The landmark of this site is a tryptophan in the target's first helix, a broad aromatic surface that a binder can cover with side chains of its own. The target is a TOG domain-containing protein from Ascaridoidea, and the chain shown may be one domain of it. The binder is a 93-residue helical miniprotein.

Target sequence: SCTRQCWKQHEKIVHEFQYISVIFERFKEKKPTLRDPLIECIDAVAATVNLDTLLDDFTASMDKPNPNIKLQACNFVYRVMKNYSQNCAPKKVIKGVAPLLIKFTSDSDAEVRDAACSALGSMMRLTGEKVMNTFIGNLQEDKVKMKKV
Starting binder sequence: DWKKLFRALAKLPRALIEEIPDEKDRNLLLSIIDDLEEKIEEAENPEEAIEIIENQIDEFLGEEDASPFVKKFFKEFFFIFIQIFKDIKKKKQ

Backbone model:
């Protein structure tokens, strides 16, 4: 019918759904009844879909001013990285998110700063300090702030 | 695997539906989600799940009594489900 054709044409126009961004935007709402389903949702996506293909959507989602979004993104990275062994480190994802996590270590929100440090520590466990320092660049004076997992 | 993912994804719209003040809109969306979950549980692959979701969208968009809020809610989450299942197909390839 016309209805079926219209919505499919609209979907083709907006064919690059950034569903990670849509999910993460909901973290602005602090209700526990929404937070737990949101966490379960993004964790299930990470367990099922190759994060390399989602990296651009994910990094765009992280770079938002809302502290709850940033906090949950950091916590998500932490949970994901804790599930890898050093032999299976997701290097492309680590390299892609590291600059944003470094930026968040100086965020105005204390919880965001702490979560960013923990996430960086979880990634450092996988890559080693020397490799992580090449991703961090000129953050050697901030190295003391970072926590290892 | 992908069925476990759908069950997790469905929890989000269910939580949002409970906050809808109009009982008629709330019951309609709940029945749609219930029906979709039942059909997806019997699907053999993500491609069949996409077809099931697309058929539900087609049926729902023909419903004239649905409020603009209900239509927006439906489109947002069902398009997300479709895109996630398409990404699962790419991983298996």
């Amino acid at each position: 019918s016309c209805t079926r054709q219209c919505w499919k044409q609209h979907e083709k126009i907006v064919h690059e759904f950034q569903y990670i961004s849509v999910i993460f935007e909901r973290f602005k709402e602090k209700k526990p009844t929404l937070r737990d389903p949101l966490i379960e949702c993004i964790d299930a996506v990470a367990a099922t879909v190759n994060l390399d293909t989602l990296l651009d959507d994910f990094t765009a989602s992280m770079d938002k001013p809302n502290p709850n979004i940033k906090l949950q993104a950091c916590n998500f990275v932490y949970r994901v990285m804790k599930n890898y062994s050093q032999n299976c480190a997701p290097k492309k994802v680590i390299k892609g998110v590291a600059p944003l996590l470094i930026k968040f270590t100086s965020d105005s929100d204390a919880e965001v700063r702490d979560a960013a440090c923990s996430a960086l520590g979880s990634m450092m466990r996988l890559t080693g300090e020397k490799v992580m320092n090449t991703f961090i660049g000129n953050l050697q004076e901030d190295k003391v702030k970072m926590k290892k997992v | 695997d992908w069925k476990k993912l759908f069950r997790a994804l469905a929890k989000l719209p269910r939580a949002l539906i409970e906050e809808i003040p109009d009982e008629k809109d709330r019951n309609l969306l709940l029945s749609i989600i219930d029906d979709l979950e039942e059909k997806i549980e019997e699907a053999e692959n993500p491609e069949e799940a996409i077809e099931i979701i697309e058929n539900q969208i087609d049926e729902f968009l023909g419903e004239e009594d649905a409020s603009p809020f209900v239509k927006k809610f439906f489109k947002e989450f069902f398009f997300i489900f479709i895109q996630i299942f398409k990404d699962i197909k790419k991983k298996k390839q």

That tryptophan is Trp7. In the starting model, binder helix 3 covers it with Glu54, Ile57, Asp58 and Leu61. Binder helix 4 runs along target residues Tyr19 and Val22 toward Thr48 and Val49, while binder helix 1 lies over Leu34, Pro37, Leu38, Glu40 and Cys41. Every structure and every outcome below is a prediction model's view of the interface, not a laboratory finding. Each trial alters the reference, meaning the best design so far.

Trial 1. What happens when two neighbors on binder helix 4 change together, Ile80→Met and Gln83→Lys?

Result: predicted binding is improved, and both substitutions join the reference. Gln83 packed only on target Tyr19; Lys83 also reaches Val14, His15 and Phe17. Met80 keeps Tyr19 and exchanges Val22 for Phe17. Helix 3 pays something, as Asp58 loses its salt bridge with Arg4 and Leu61 lets go of Thr3 and Trp7. Long, flexible side chains probably suit this surface, but the pair cannot be separated.

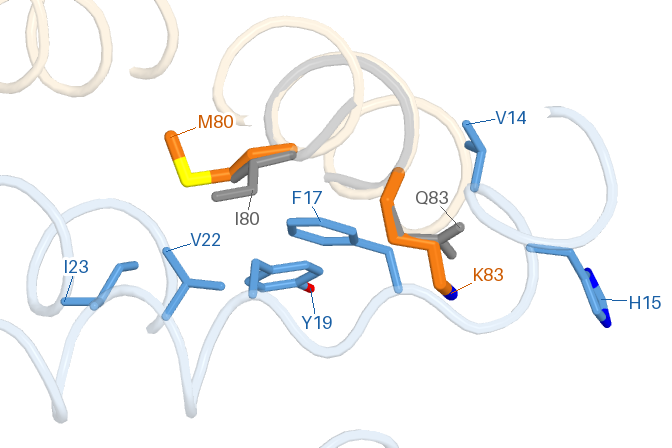
Binder substitutions Ile80→Met and Gln83→Lys near target residues Val14, His15, Phe17 and Tyr19, with old side chains gray, new ones orange and target residues blue. Dashes in these pictures mark polar contacts in a single prediction; the text follows the consensus of the predictions, so the two can differ.

Trial 2. Can the binder take Ile57→Phe on helix 3 along with Glu76→Leu and Phe77→Ile on helix 4?

Result: this version is predicted to bind much worse, so the reference stands. Ile57 had packed on Trp7, and Glu76 had packed on Phe17 and formed a salt bridge with Arg26; Phe77 had no steady contact. The model finds no reliable placement for the variant. Losing the negative charge opposite Arg26 may contribute, though three changes came at once.

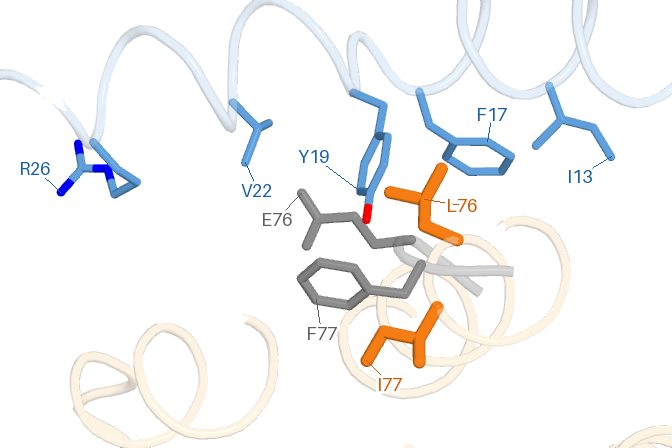
Binder substitutions Glu76→Leu and Phe77→Ile, drawn with target residues Phe17, Val22 and Arg26.

Trial 3. What do Asp58→Arg on helix 3 and Ile88→Ala on helix 4 do, one reversing a charge and the other trimming a side chain?

Result: the pair is predicted to be helpful, and both are carried forward. The direct contacts hardly change: residue 58 packs on Trp7 before and after, and residue 88 stays on Thr48. Nearby, Ile84 gains Val45, and the Lys91 side chain gains a hydrogen bond to the backbone of Ala47. These small gains fit the result without showing which substitution matters.

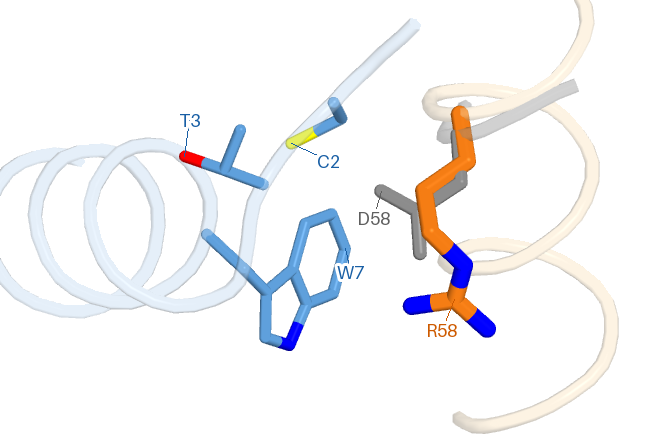
Binder substitution Asp58→Arg beside target residues Thr3 and Trp7.

Trial 4. How does the reference respond to two larger aromatic side chains, Leu12→Phe on helix 1 and Asp87→Trp on helix 4?

Result: predicted binding is greatly reduced, and neither is kept. Leu12 had packed on Leu38. Asp87 had made a hydrogen bond to Tyr19 while packing on Tyr19 and Val49. With both replaced, the predicted pose is no longer trustworthy. Trp87 is bulky and lacks the acid that served Tyr19, a likely but unproven cause.

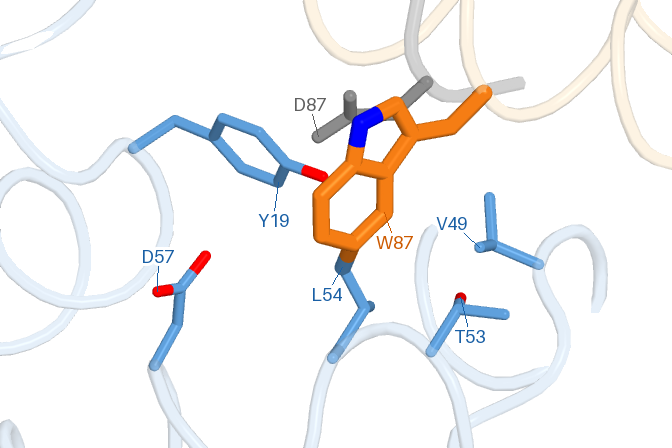
Binder substitution Asp87→Trp near target residues Tyr19, Val49 and Leu54.

Trial 5. What follows from Glu44→Lys in a loop, with Phe79→Glu and Lys83→Arg on helix 4?

Result: the combination is predicted to be very harmful, and the reference is unchanged. Phe79 had packed on His10, Ile13, Val14 and Phe17; Glu79 holds none of them. Arg83 keeps Tyr19 but loses Val14 and Phe17. Residue 44 has no steady contact in either version. A charged acid is probably a poor match for the largely nonpolar patch under position 79.

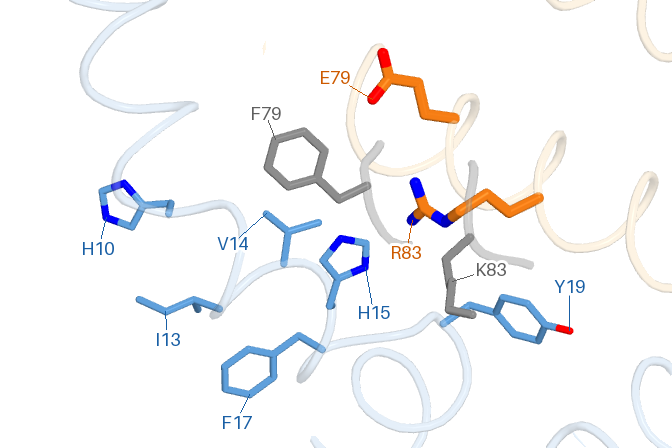
Binder substitutions Phe79→Glu and Lys83→Arg around target residues His10, Ile13, Val14, Phe17 and Tyr19.

Trial 6. Do three modest-looking swaps work together: Leu12→Ile on helix 1, Arg58→Lys on helix 3 and Glu76→Leu on helix 4?

Result: it is predicted to bind much worse, and the reference remains. Yet the direct contacts look respectable. Ile12 adds Pro37 and Cys41 to Leu38, Lys58 still covers Trp7, and Leu76 adds Phe17 to Val22. Elsewhere, Ala15 loses Pro37, Met80 loses Ile23, and Glu19 gives up a hydrogen bond to Thr33 and sits near the like-charged Glu29. The contacts do not really explain so large a drop.

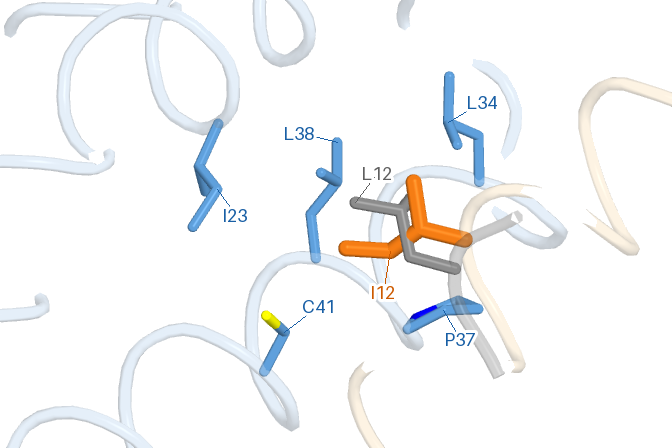
Binder substitution Leu12→Ile beside target residues Leu34, Pro37, Leu38 and Cys41.

Trial 7. Does it matter if Gly62→Ala on helix 3 and Phe69→Asp on helix 4 are introduced?

Result: predicted binding is essentially unchanged, so the reference keeps its own residues. Neither position has a steady target contact, before or after, which fits the flat outcome. Glu19 again loses Thr33 and ends up near Glu29, so that shift need not be costly by itself.

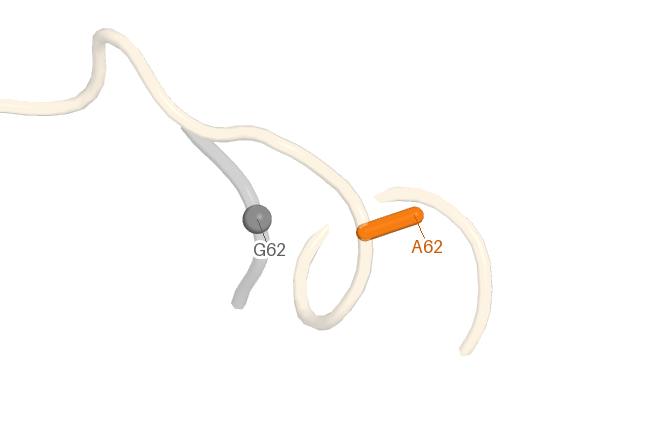
Binder substitution Gly62→Ala, with no target residue close enough to be drawn.

Trial 8. What is the effect of Glu54→Met on helix 3 with Glu76→Ile and Lys91→Val on helix 4?

Result: predicted binding falls sharply, and nothing is carried forward. In the reference, Glu54 packs on Trp7 and Glu76 on Val22. Lys91 packs on Thr48, Val49 and Asn50, and its side chain bonds to the backbone of Ala47. The variant has no dependable pose. Valine cannot make that side-chain hydrogen bond, one plausible loss among three.

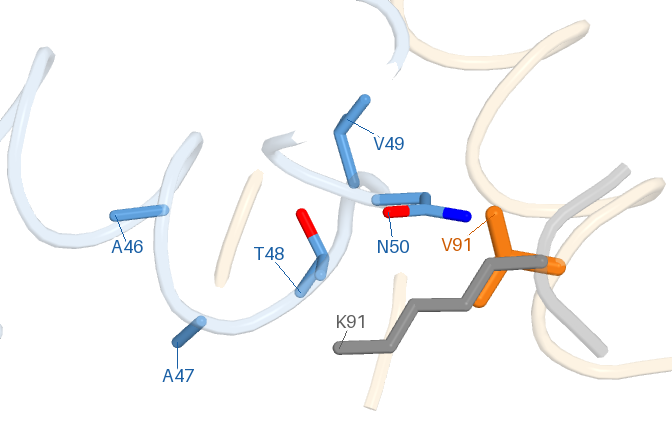
Binder substitution Lys91→Val, laid onto the earlier design's pose, near target residues Ala47, Thr48, Val49 and Asn50.

Trial 9. How does Asp87→Trp on helix 4 fare when paired with Glu54→Leu on helix 3?

Result: the pair is predicted to be very harmful, and the reference stands. Glu54 had packed on Trp7, while Asp87 had held Tyr19 by a hydrogen bond and packed on Val49. The model cannot place the new version with confidence. Replacing a small acid with a large aromatic may again be the problem, but residue 54 changed too.

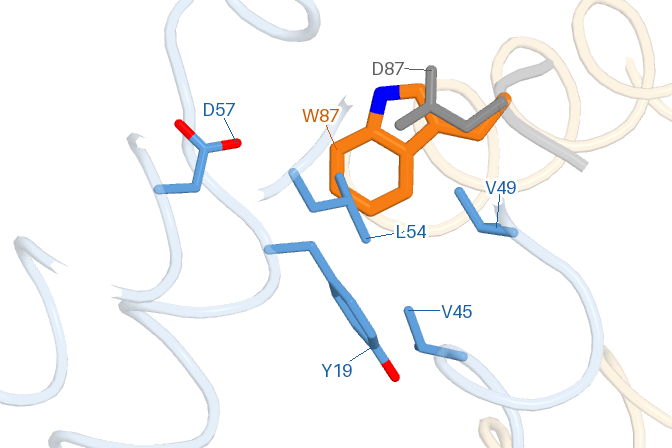
Binder substitution Asp87→Trp with target residues Tyr19, Val45, Val49 and Leu54.

Trial 10. Can binder helix 1 accept Ala8→Met and Glu19→Pro?

Result: it is predicted to bind far worse, and both are dropped. Ala8 had packed on Glu40. Glu19 had formed a salt bridge with Lys31 and a hydrogen bond to Thr33. No convincing pose survives. Proline has no charge to offer Lys31, which probably hurts, although Met8 may share the blame.

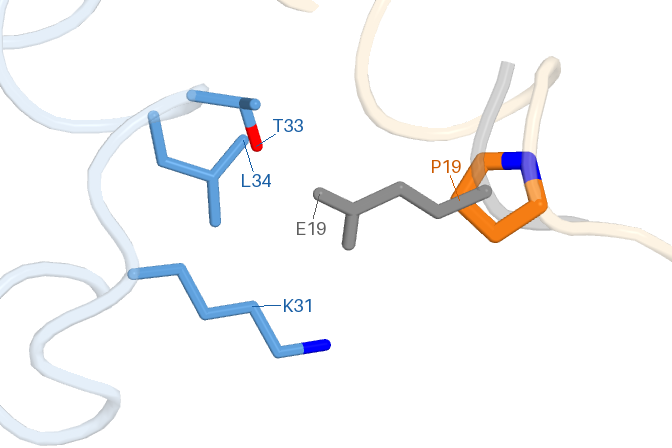
Binder substitution Glu19→Pro, laid onto the earlier design's pose, beside target residues Lys31, Thr33 and Leu34.

Trial 11. What if the two helix 3 positions change together, Glu54→Leu and Arg58→Glu?

Result: the change is predicted to be harmless, with no gain to carry forward. Leu54 packs on Trp7 just as Glu54 did, while Glu58 makes only slight contact with Thr3 and Trp7. Trp7 apparently accepts either a nonpolar or a charged neighbor at position 54. Since Leu54 is tolerated here, suspicion for trial 9 shifts toward Trp87.

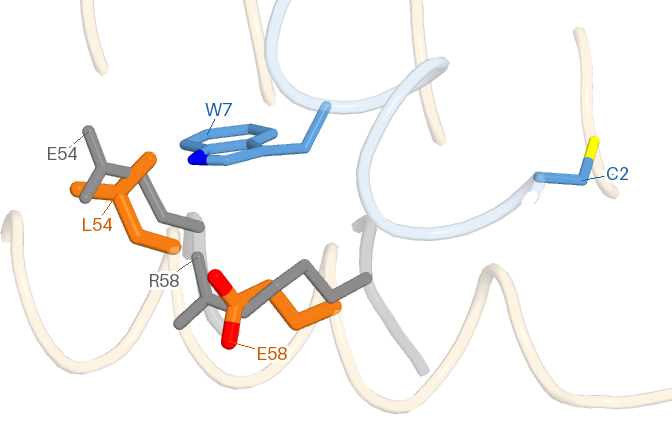
Binder substitutions Glu54→Leu and Arg58→Glu around target residue Trp7.

Trial 12. What do Ala15→Glu on helix 1 and Lys83→Arg and Ile84→Glu on helix 4 do as a set?

Result: predicted binding is greatly reduced, and the reference is kept. Ala15 had packed on Pro37, Ile84 on Tyr19 and Val45, and Lys83 on Val14, Phe17 and Tyr19. The variant's pose is too uncertain to read. Two new acids where nonpolar side chains had packed are a reasonable suspect.

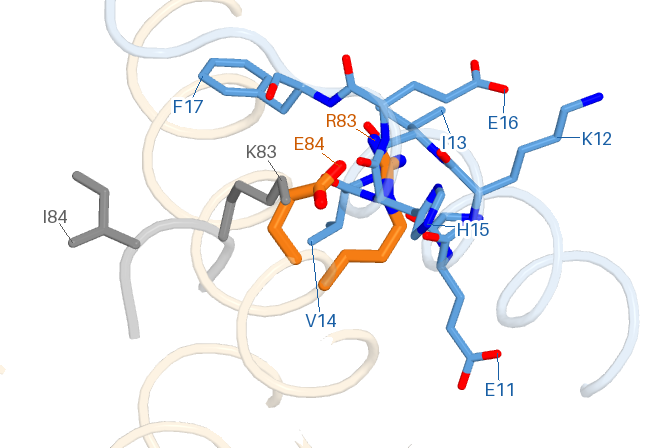
Binder substitutions Lys83→Arg and Ile84→Glu, laid onto the earlier design's pose, near target residues Val14, His15 and Phe17.

Trial 13. How does the design respond to Leu9→Asn on helix 1 with Glu76→Asp and Lys83→Gln on helix 4?

Result: this set is predicted to be strongly harmful, and none of it is kept. Leu9 had made light contact with Cys41 and Val45, Glu76 had packed on Val22, and Lys83 had spanned Val14, Phe17 and Tyr19. The prediction loses its grip on the pose. All three new side chains are shorter or more polar, which may weaken packing, but no single culprit emerges.

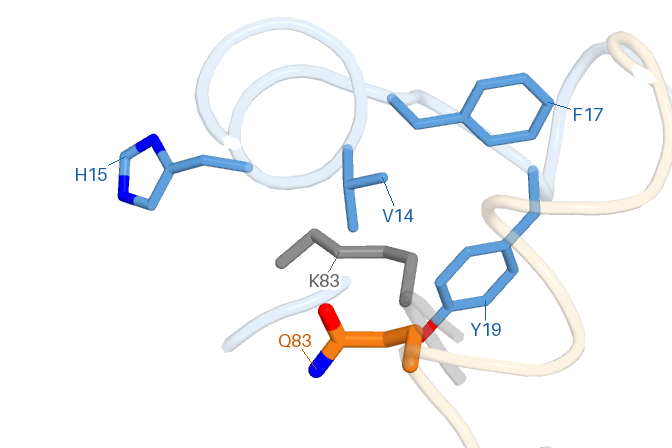
Binder substitution Lys83→Gln, laid onto the earlier design's pose, with target residues Val14, His15, Phe17 and Tyr19.

Trial 14. What happens with Phe79→Arg and Ala88→Thr on helix 4?

Result: it is predicted to bind much worse, and the reference holds. Phe79 had packed on His10, Ile13, Val14 and Phe17, and Ala88 on Thr48. The model offers no secure arrangement for the replacements. As with Glu79 in trial 5, a charge in place of an aromatic ring probably suits this patch badly, though Thr88 came along.

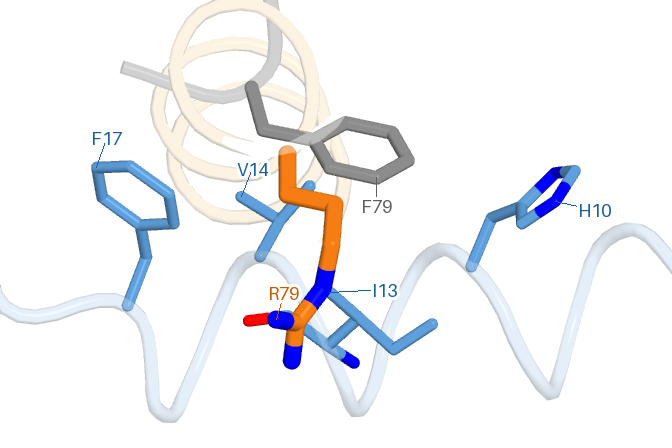
Binder substitution Phe79→Arg, laid onto the earlier design's pose, near target residues His10, Ile13, Val14 and Phe17.

Trial 15. What do Arg7→Lys on helix 1 and Ile57→Phe and Gly62→Ala on helix 3 bring?

Result: predicted binding is improved, and all three enter the reference. Ile57 had only grazed Trp7 and His10; Phe57 packs on both. Residues 7 and 62 have no steady contact before or after. Lys11 gains Pro37, while Lys91 loses Thr48 and its bond to the Ala47 backbone. An aromatic ring beside Trp7 and His10 is the likeliest source of the gain, though the three were not tested apart.

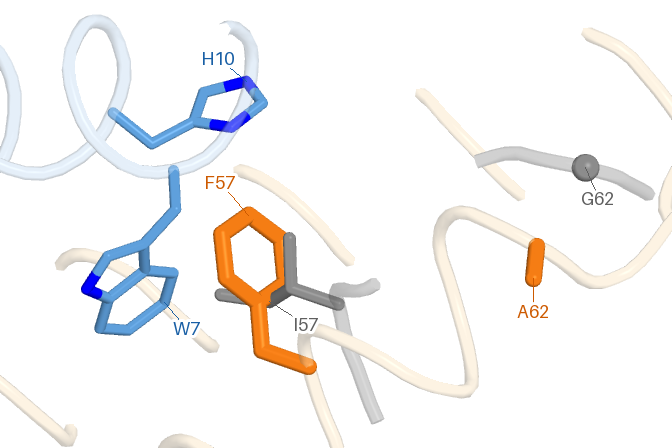
Binder substitutions Ile57→Phe and Gly62→Ala, with target residues Trp7 and His10.

Trial 16. Can the loop change Ser67→Pro be combined with Glu76→Leu on helix 4?

Result: the pair is predicted to be very harmful, and the reference stays. Ser67 had no steady contact, whereas Glu76 had packed on Phe17 and Val22. The variant's pose cannot be relied on. Leucine removes the charge at position 76, a possible cause, but a new proline in the loop could also matter.

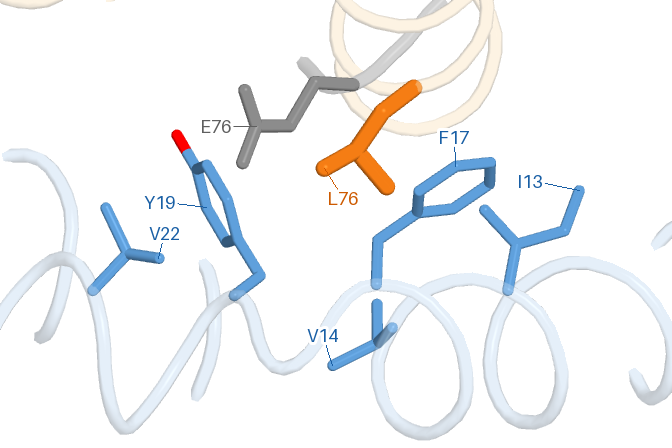
Binder substitution Glu76→Leu near target residues Phe17, Tyr19 and Val22.

Trial 17. How does Leu9→Ile on helix 1 behave alongside Glu76→Leu and Phe77→Ile on helix 4?

Result: predicted binding drops heavily, and no change is kept. Leu9 had packed on Cys41 and Glu76 on Phe17 and Val22, while Phe77 had touched nothing steadily. Again the binder has no settled position. Leu76 is a recurring feature of such losses, yet its companions keep the cause open.

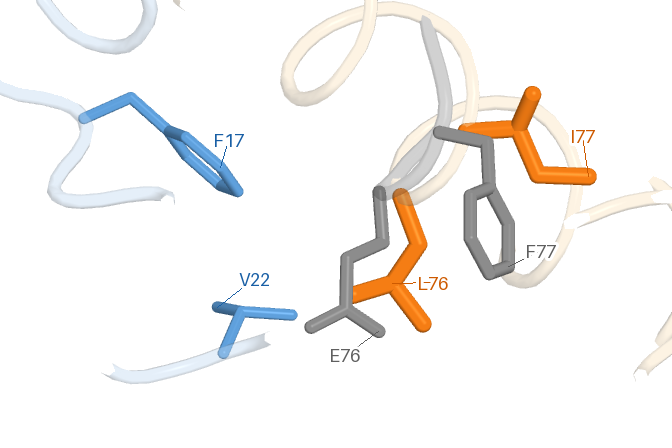
Binder substitutions Glu76→Leu and Phe77→Ile, laid onto the earlier design's pose, beside target residues Phe17 and Val22.

Trial 18. What is the outcome of Leu9→Gln on helix 1 with Glu54→Ala and Phe57→Tyr on helix 3?

Result: it is predicted to bind far worse, and the reference is unchanged. Leu9 had packed on Cys41, Glu54 on Trp7, and Phe57 on Trp7 and His10. No firm pose remains for comparison. Polar Gln9 is a doubtful substitute for a nonpolar contact, but the trial does not isolate it.

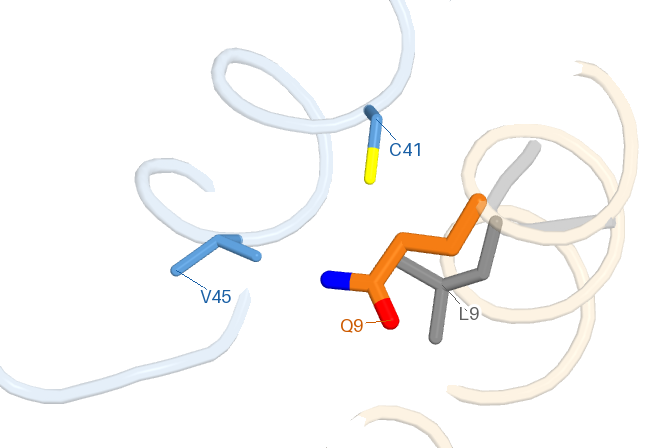
Binder substitution Leu9→Gln, laid onto the earlier design's pose, near target residues Cys41 and Val45.

The best design overall is the one from trial 15. It carries Lys7, Phe57, Arg58, Ala62, Met80, Lys83 and Ala88, and its predicted binding is much improved over the start.

Best binder sequence: DWKKLFKALAKLPRALIEEIPDEKDRNLLLSIIDDLEEKIEEAENPEEAIEIIENQFREFLAEEDASPFVKKFFKEFFFMFIKIFKDAKKKKQ

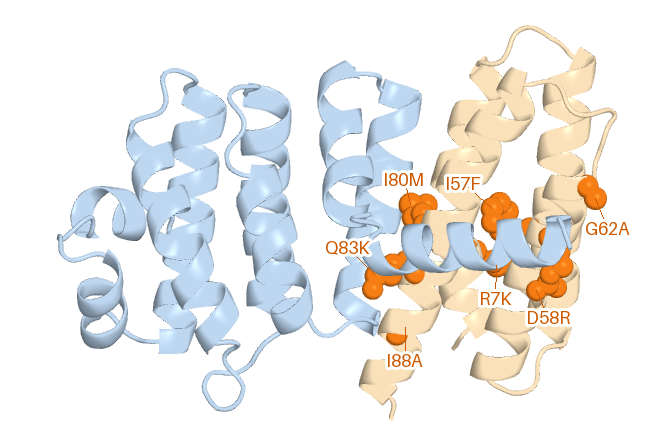
The whole complex, with the target pale blue, the binder pale orange and the side chains that differ from the start shown as orange spheres.

What does this target want from a binder? The predictions favor an aromatic residue at binder position 79, against His10, Ile13, Val14 and Phe17; both charged replacements came with large losses. They also favor Phe57 over Ile57 beside Trp7 and His10, while Tyr57 was tried only in a failing trio. Positions 54 and 58 look more forgiving, since Leu54 with Glu58 was harmless.

Along helix 4, Lys83 reaches Val14, Phe17 and Tyr19, and every set that replaced it with Arg or Gln did much worse. Keeping Glu76 is prudent: Leu, Ile and Asp all appeared only in failing combinations. Asp87 suits Tyr19, and Trp failed there twice. Met80 and Ala88 arrived with gains, but neither was tested alone.

On helix 1, the predictions favor nonpolar side chains at positions 9, 12 and 15, facing Cys41, Leu38 and Pro37, with Glu19 kept for Lys31. The things to avoid are charges on the nonpolar patches, proline at position 19 and bulk at position 87. Most of these warnings come from combined substitutions, so they are sound starting points for single-change tests, not settled rules.